Target, a nucleotidyl transferase domain-containing protein (possibly one domain of it): MWPLTKDRPKHLLPVAGRPMLDYVMDKLESASGLNRIFISTNAKFESYFRRYITTRTTEKILSLFIEDARSEHEKLGSVGALAFLIEENNLDDELLVIGGDNIFDFEMNDFLNYFERKQANTVALYDLKSKEKASLYGVVTVDEEGRIIDFKEKPSKPDSTLVSTACYAFTRTGVQNILRYVEEGNDRDKMGHFIEWLYKHDDVFGFIFEGVWFDIGSFEVYGAANKYFNRLADH

Starting nanobody: QLQLVESGGGLVQAGGSLRLSCTASGSTVSMGWFRQGPGKEREFVAYIDNDSDTIYYADSVKGRFTISRDNAKNTLYLQMNSLKSEDTAVYYCAALRRRGRLIEVVWGKGTRVTVSS

Co-folded model of the target and the binder:
């Protein structure tokens, strides 16, 4: 994705004529019990996201959080950036965390209702139906109740076809564990490493879905997403 | 706490003009106008970035509406000319406010514009 993102943020690149982030925001807009949305970005892209949130209509409270004190975003890592946002805003509540480059077709209320029923940390799991491709992701095994009993980040020999997506719901205790994880000096670069740690310290359940999931990290996946959503618009 | 107070709404005949005002009680990084017509979703109308003076308009109002700002009065204006019945809506002022690392959207209560045939 590097050539397309040199001069503008990835999450605002068009997918079928709309900003990529719009697909996530549409899912959040329809979610009951969700009233505030934080969009996190670094200072380099502030002006692009200011335009986005000014021109995006929503009934939710929409806030843009600027990560400007770090020399580079990769220095914080995904878990580090999340912990920073939690601390700076004194968040003491349940938290829904979604990667802005993850597009899926499940209804957000179904995910959140599952989270509420389980009363435990929850991750959306996609069934790839292929162990071969699963080695690119966090591979998950669940018990008959959906509790995560094994998690391996990018294993060379996957044990299942269930993979972790960038859609998470954390209990208040789960949110505190994000801070604990970072404070203890763990690898704060990728959320998958946090989940791999978390299921050993707290209950984590998997919300399993099939159908459409795009984790837009390459030209190939970006092209596929464009093709898919252009077909839906024609239909 | 930042507050936005709209004024200038009213009843006007098609082809007529109105000028909306929005006064901000504090500092903003940008301001804009949205509207919500009967039975419709709220939609973007016009936006001005306070730092760059960059202005954007929705296609449906381009050429008819003019957004401007008086920095000394902390007031945003929307001059609406050549009004059409489809411009009938509640018009909302919106602003971005910086609070530390946060930039937040703040909404006004709205002012009603009715365009009669």
């Amino acid at each position: 994705m590097w050539p397309l993102t040199k001069d503008r943020p990835k999450h605002l690149l068009p997918v079928a004529g709309r900003p990529m982030l719009d697909y996530v925001m549409d899912k959040l807009e329809s979610a009951s019990g969700l009233n505030r949305i934080f969009i996190s970005t670094n200072a380099k892209f502030e002006s692009y996201f200011r335009r986005y949130i000014t021109t995006r209509t929503t009934e939710k409270i929409l806030s843009l959080f600027i990560e400007d004190a770090r020399s580079e975003h990769e220095k914080l890592g995904s878990v580090g950036a999340l912990a920073f946002l939690i601390e700076e805003n004194n968040l003491d509540d349940e938290l829904l965390v979604i990667g802005g480059d993850n597009i899926f077709d499940f209804e957000m209320n179904d995910f959140l209702n599952y989270f509420e029923r389980k009363q435990a940390n929850t991750v959306a799991l996609y069934d790839l139906k292929s162990k071969e491709k699963a080695s690119l992701y966090g591979v998950v095994t669940v018990d008959e109740e959906g509790r995560i009993i094994d998690f391996k980040e990018k294993p060379s020999k996957p044990d299942s076809t269930l993979v972790s997506t960038a859609c998470y719901a954390f209990t208040r205790t789960g949110v505190q564990n994000i801070l604990r994880y970072v404070e203890e000096g763990n690898d704060r670069d990728k959320m998958g490493h946090f989940i791999e740690w978390l299921y050993k310290h707290d209950d984590v359940f998997g919300f399993i879905f099939e159908g459409v999931w795009f984790d837009i990290g390459s030209f190939e996946v970006y092209g596929a997403a464009n093709k898919y959503f252009n077909r839906l618009a024609d239909h | 706490q930042l507050q936005l107070v709209e004024s200038g709404g009213g009843l006007v005949q098609a082809g007529g003009s109105l000028r909306l005002s929005c006064t901000a009680s504090g500092s903003t990084v940008s301001m804009g106008w949205f509207r919500q017509g009967p039975g419709k979703e709220r939609e973007f109308v016009a936006y001005i970035d306070n730092d760059s003076d960059t202005i954007y308009y929705a296609d449906s109002v381009k050429g008819r509406f003019t957004i401007s700002r008086d920095n000394a009065k902390n007031t945003l204006y929307l001059q609406m000319n050549s009004l059409k019945s489809e411009d009938t809506a509640v018009y909302y002022c919106a602003a971005l406010r910086r609070r530390g690392r946060l930039i937040e959207v703040v909404w006004g209560k709205g002012t009603r514009v009715t365009v009669s045939s």

The site combines a target helix bearing Glu46, Arg50, Arg51, Ile53, Thr54 and Thr55 with a strand running from Ile61 to Glu67, flanked by Arg36, Phe38 and Phe84. The binder's CDR3 loop pairs with this strand through backbone hydrogen bonds, while its framework lies against the helix.

Numbering is sequential along each chain, not by an antibody scheme, and all mutations are in the binder. Every structure and binding outcome here is predicted by computation, not measured.

Tyr56Phe + Glu104Asn leaves predicted affinity about the same. Phe56 rests against target Arg51 as the tyrosine did, suggesting that the hydroxyl is dispensable. Binder position 104 exchanges a salt bridge with target Arg36 for a hydrogen bond to target Ser63, and binder Arg101 loses its salt bridge with target Glu88. The starting nanobody remains the working design.

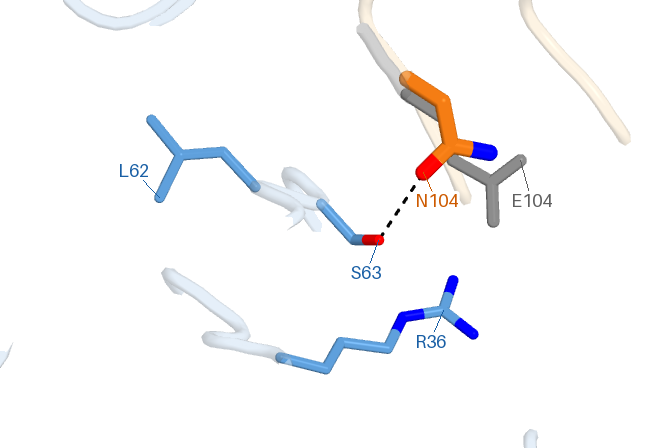
Glu104Asn beside target Arg36, Leu62 and Ser63, with the old side chain gray, the new one orange and target residues blue. Throughout, dashed lines are the polar contacts of just the one model drawn; the text goes by what most predictions agree on, which may be fewer bonds.

With Arg101Tyr, computed binding is essentially unchanged, and the mutation is not kept. Tyrosine gives up the arginine's salt bridges with target Asp68 and Glu88 and its side-chain hydrogen bond to the backbone of target Ile66. It preserves the backbone pairing and the packing against target Phe65, Phe84 and Glu88, where an aromatic ring may make up the difference.

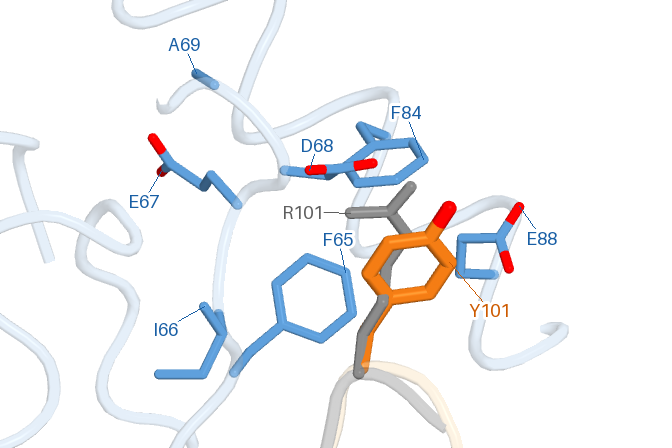
Arg101Tyr among target Phe65, Ile66, Asp68, Phe84 and Glu88.

Leu102Lys + Ile103Lys is a far poorer predicted binder and is discarded. In the working design, Leu102 lies against target Phe38, Phe65 and Asn89, while binder Ile103 touches target Glu46, Arg50, Leu64 and Ile66. The mutant cannot be placed reliably on the target. Two charges probably suit this largely hydrophobic surface badly, though neither can be blamed alone.

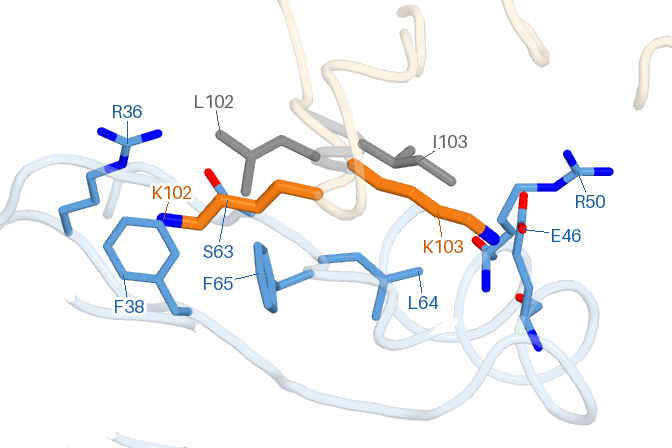
Leu102Lys + Ile103Lys laid onto the earlier pose, near target Phe38, Arg50, Leu64 and Phe65.

For Leu96Tyr + Arg98Asn, predicted affinity falls sharply, so the working design stands. Binder Leu96 originally touches target Arg50 and Ile53, and binder Arg98 forms a salt bridge with target Glu46, despite the like charge of target Arg50 nearby. No dependable binding geometry emerges for the mutant. Crowding by the ring, loss of the salt bridge or both could be responsible.

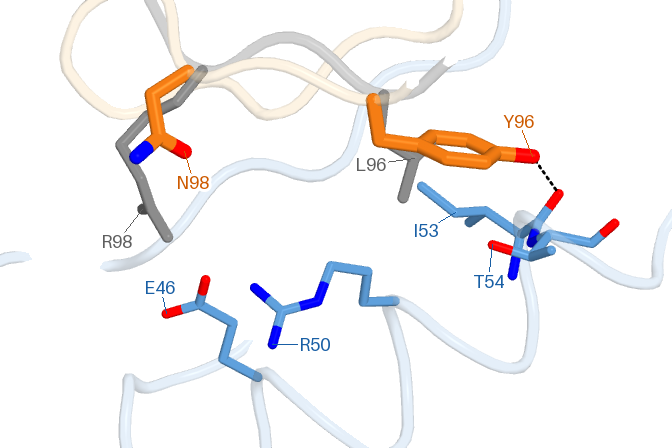
Leu96Tyr + Arg98Asn with target Glu46, Arg50, Ile53 and Thr54.

Tyr47Ser makes little difference to computed binding and is not adopted. The tyrosine sits against target Thr54, whereas serine only grazes target Thr54 and Thr55. This framework ring therefore seems to contribute little.

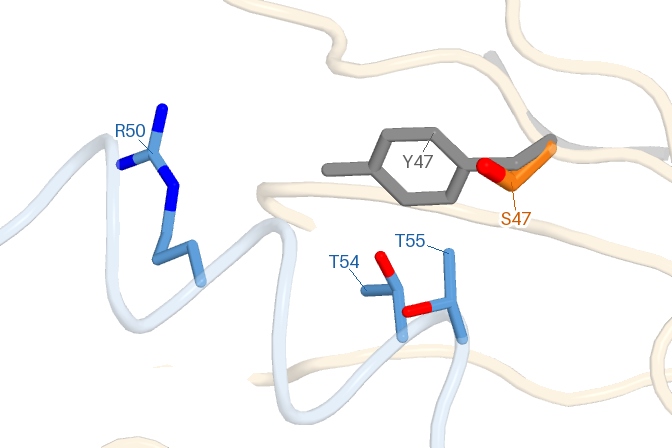
Tyr47Ser opposite target Arg50, Thr54 and Thr55.

With Glu104Thr, predicted affinity rises, and this mutant becomes the working design. A hydrogen bond to target Ser63 replaces the salt bridge with target Arg36. Binder Leu102 gains contact with target Ser63, as does binder Val105 with target Leu62. Packing against target Glu88 and Asn89 is lost, along with binder Arg42's backbone hydrogen bond to target Thr57. Asparagine also bonded to target Ser63, in a double mutant that gained nothing, so threonine's advantage may lie in its β-branched shape, which favors strands.

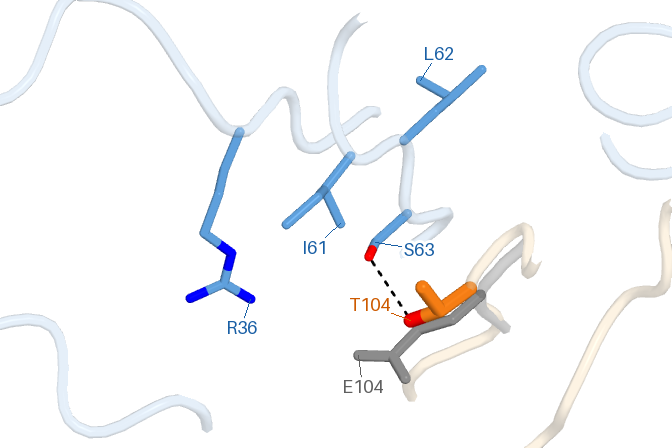
Glu104Thr alongside target Arg36, Ile61, Leu62 and Ser63.

For Asp51Tyr + Leu96Arg, computed binding goes down, and neither mutation is kept. The binder docks differently: its residue 51 trades a salt bridge with target Arg50 for contact with target Ile61. Binder Arg96 leaves the leucine's place against target Arg50 and Ile53 and hydrogen-bonds to the backbone of target Ile53, Thr54 and Arg56. These bonds apparently do not make up for the original arrangement.

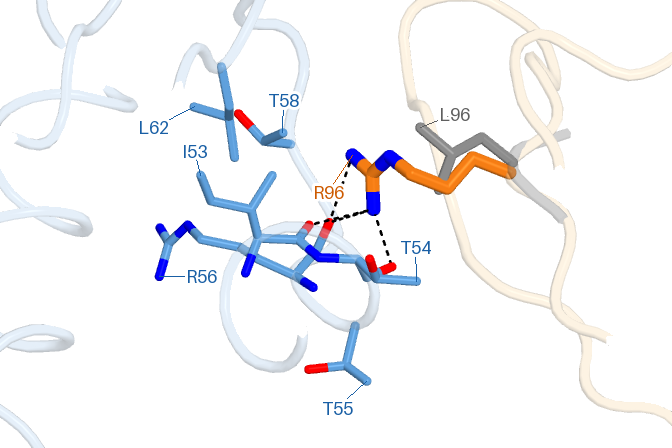
Leu96Arg near target Ile53, Thr54 and Arg56, with the old binder laid onto the new pose.

Ile55Thr + Arg97Glu holds predicted affinity level and is not carried forward. Neither position has a lasting contact with the target before or after, which may explain why even a charge reversal is tolerated. Elsewhere, binder Phe34 picks up a contact with target Arg56.

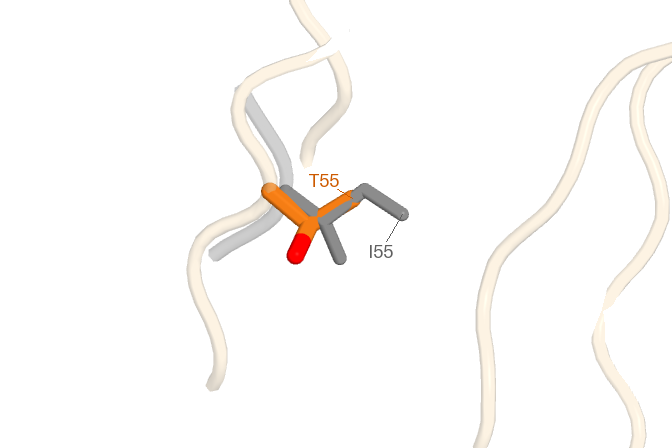
Ile55Thr, with no target residue close enough to be drawn.

With Leu102Tyr, computed binding goes down steeply, so leucine stays. Tyrosine still meets target Phe38 and Phe65, reaches target Glu88 and hydrogen-bonds to target Asn89. However, it loses target Ser63, and binder Val105 no longer packs against target Leu62. The larger ring may lever the loop away from the strand, at a cost the new hydrogen bond cannot repay.

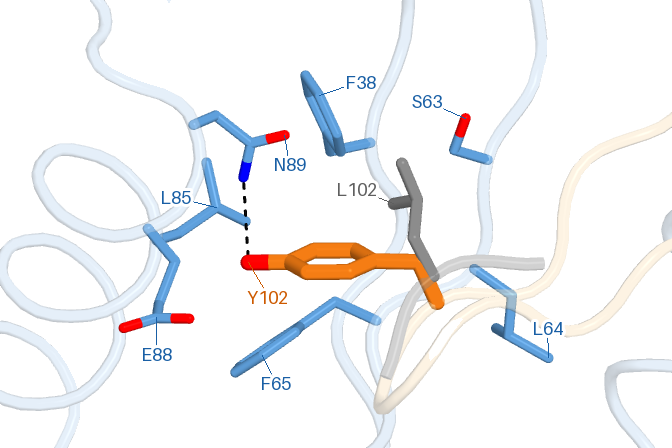
Leu102Tyr among target Phe38, Ser63, Phe65, Glu88 and Asn89.

Ser30Ala is about as good a predicted binder as the working design, which is retained. Serine hydrogen-bonds to target Thr54, while alanine lacks the hydroxyl and scarcely reaches it. That bond appears to be worth little on its own.

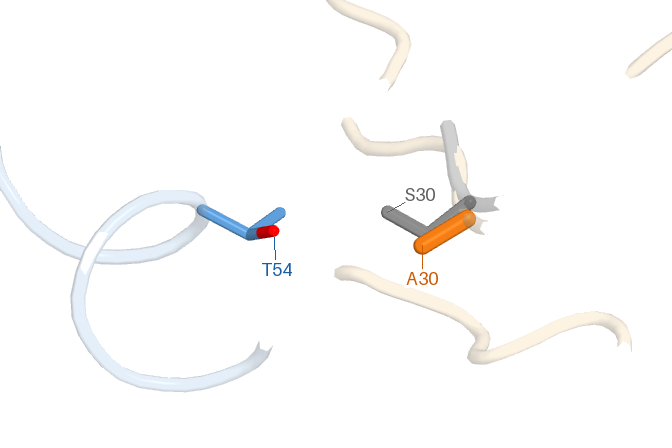
Ser30Ala next to target Thr54.

For Thr54Asp + Arg101Phe, predicted affinity falls, and the pair is dropped. The binder's residue 54 makes no stable target contact in either form. Binder Phe101 keeps the backbone pairing and lies against target Phe65, Phe84 and Glu88, but cannot donate arginine's side-chain hydrogen bond to target Ile66. Binder Phe34 and Arg42 also lose target Thr57, and binder Val105 loses its backbone bond with target Leu62. The two mutations' effects cannot be separated.

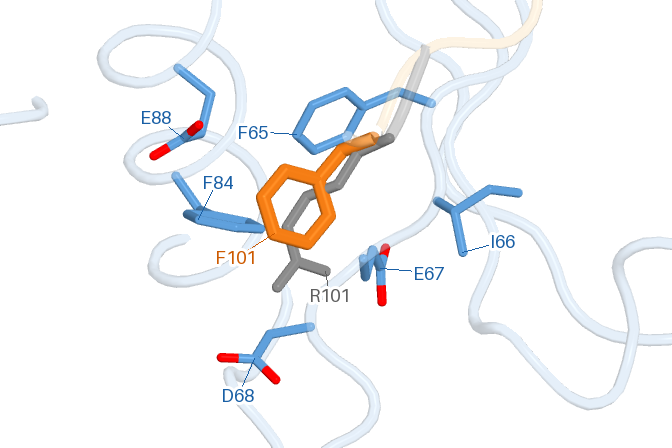
Arg101Phe with target Phe65, Ile66, Phe84 and Glu88.

Arg101Tyr, now on the design carrying Thr104, is a poorer predicted binder, and arginine stays. The ring adds packing against target Asp68 and Glu88 but again forfeits the side-chain bond to target Ile66. This time binder Val105 also loses the packing on target Leu62 that arrived with Glu104Thr, which may be why a previously neutral mutation now has a cost.

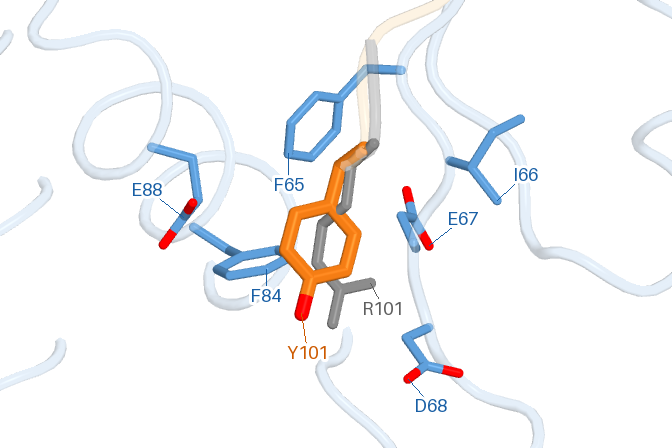
Arg101Tyr beside target Phe65, Ile66, Asp68, Phe84 and Glu88.

Asp49Leu leaves computed binding roughly where it was and is not kept. The salt bridge with target Arg50 disappears, and leucine finds no consistent partner. The contacts do not explain why this loss is tolerated.

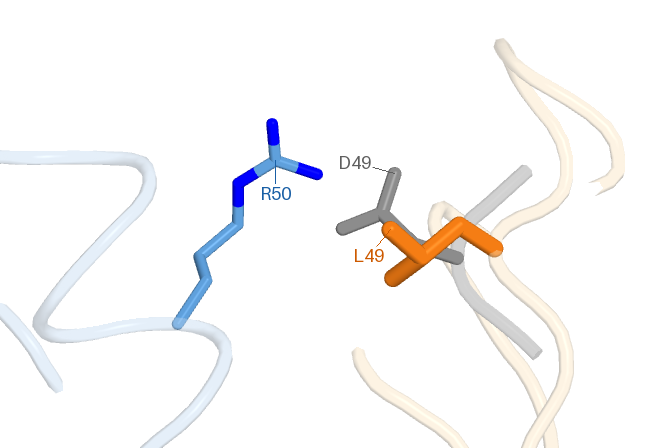
Asp49Leu near target Arg50.

With Asn50Asp + Leu96Ala, predicted affinity rises greatly, and both mutations join the working design. Binder residue 50, previously without a stable contact, now just reaches target Arg50. Alanine gives up leucine's packing against target Arg50 and Ile53 and only brushes target Thr54. Binder Ser30 and Phe34 gain contacts with target Arg50 and Arg56 respectively, while binder Val105 loses its packing on target Leu62. A smaller side chain may let the helix settle closer, and the added negative charge may attract target Arg50, but neither mutation is tested alone.

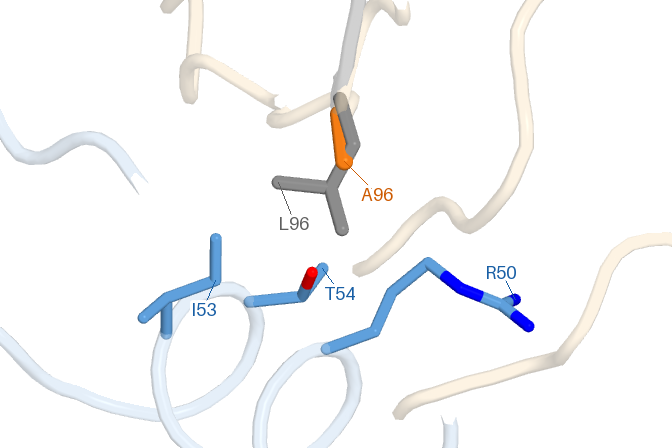
Leu96Ala facing target Arg50, Ile53 and Thr54.

Asp49Tyr is a much poorer predicted binder and is set aside. Tyrosine replaces the salt bridge to target Arg50 with packing on target Arg51 and a hydrogen bond to target Thr54. Binder Ser30 loses its own bond to that threonine, and binder Phe34 loses target Arg56. Since leucine removed the salt bridge harmlessly in the previous working design, the likelier cause is the ring disturbing the fit along the helix.

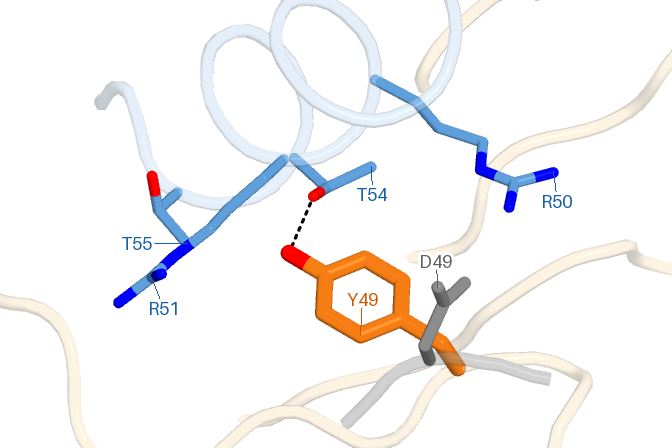
Asp49Tyr against target Arg50, Arg51, Thr54 and Thr55.

The best design overall, a far better predicted binder than the start and with a confidently modelled interface, carries Asn50Asp + Leu96Ala + Glu104Thr: QLQLVESGGGLVQAGGSLRLSCTASGSTVSMGWFRQGPGKEREFVAYIDDDSDTIYYADSVKGRFTISRDNAKNTLYLQMNSLKSEDTAVYYCAAARRRGRLITVVWGKGTRVTVSS

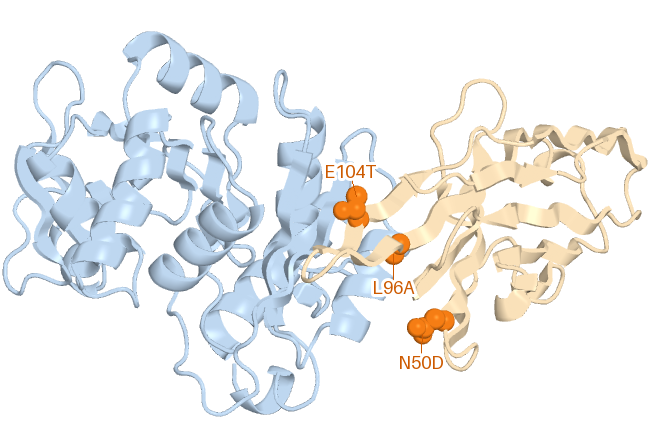
The final complex, with the target pale blue, the binder pale orange and the side chains of Asn50Asp + Leu96Ala + Glu104Thr as orange spheres.

The predictions favor a binder whose residues 101 to 105 lie closely along the target strand. They favor arginine at 101 to bond with target Ile66 and Asp68, leucine at 102 against target Phe38 and Phe65, hydrophobic isoleucine at 103 between helix and strand, and threonine at 104 beside target Ser63. At the helix, they favor a small residue at binder position 96 together with aspartate at 50, with binder Asp49 and Arg98 still pairing with target Arg50 and Glu46. Binder positions 30, 47, 55, 56 and 97 tolerate the substitutions tried.

The predictions disfavor tyrosine at binder positions 49 or 102, paired lysines at 102 and 103, and an aromatic ring at 101 once Thr104 is present. Large residues at 96 also look unfavorable, although they appear only in double mutants.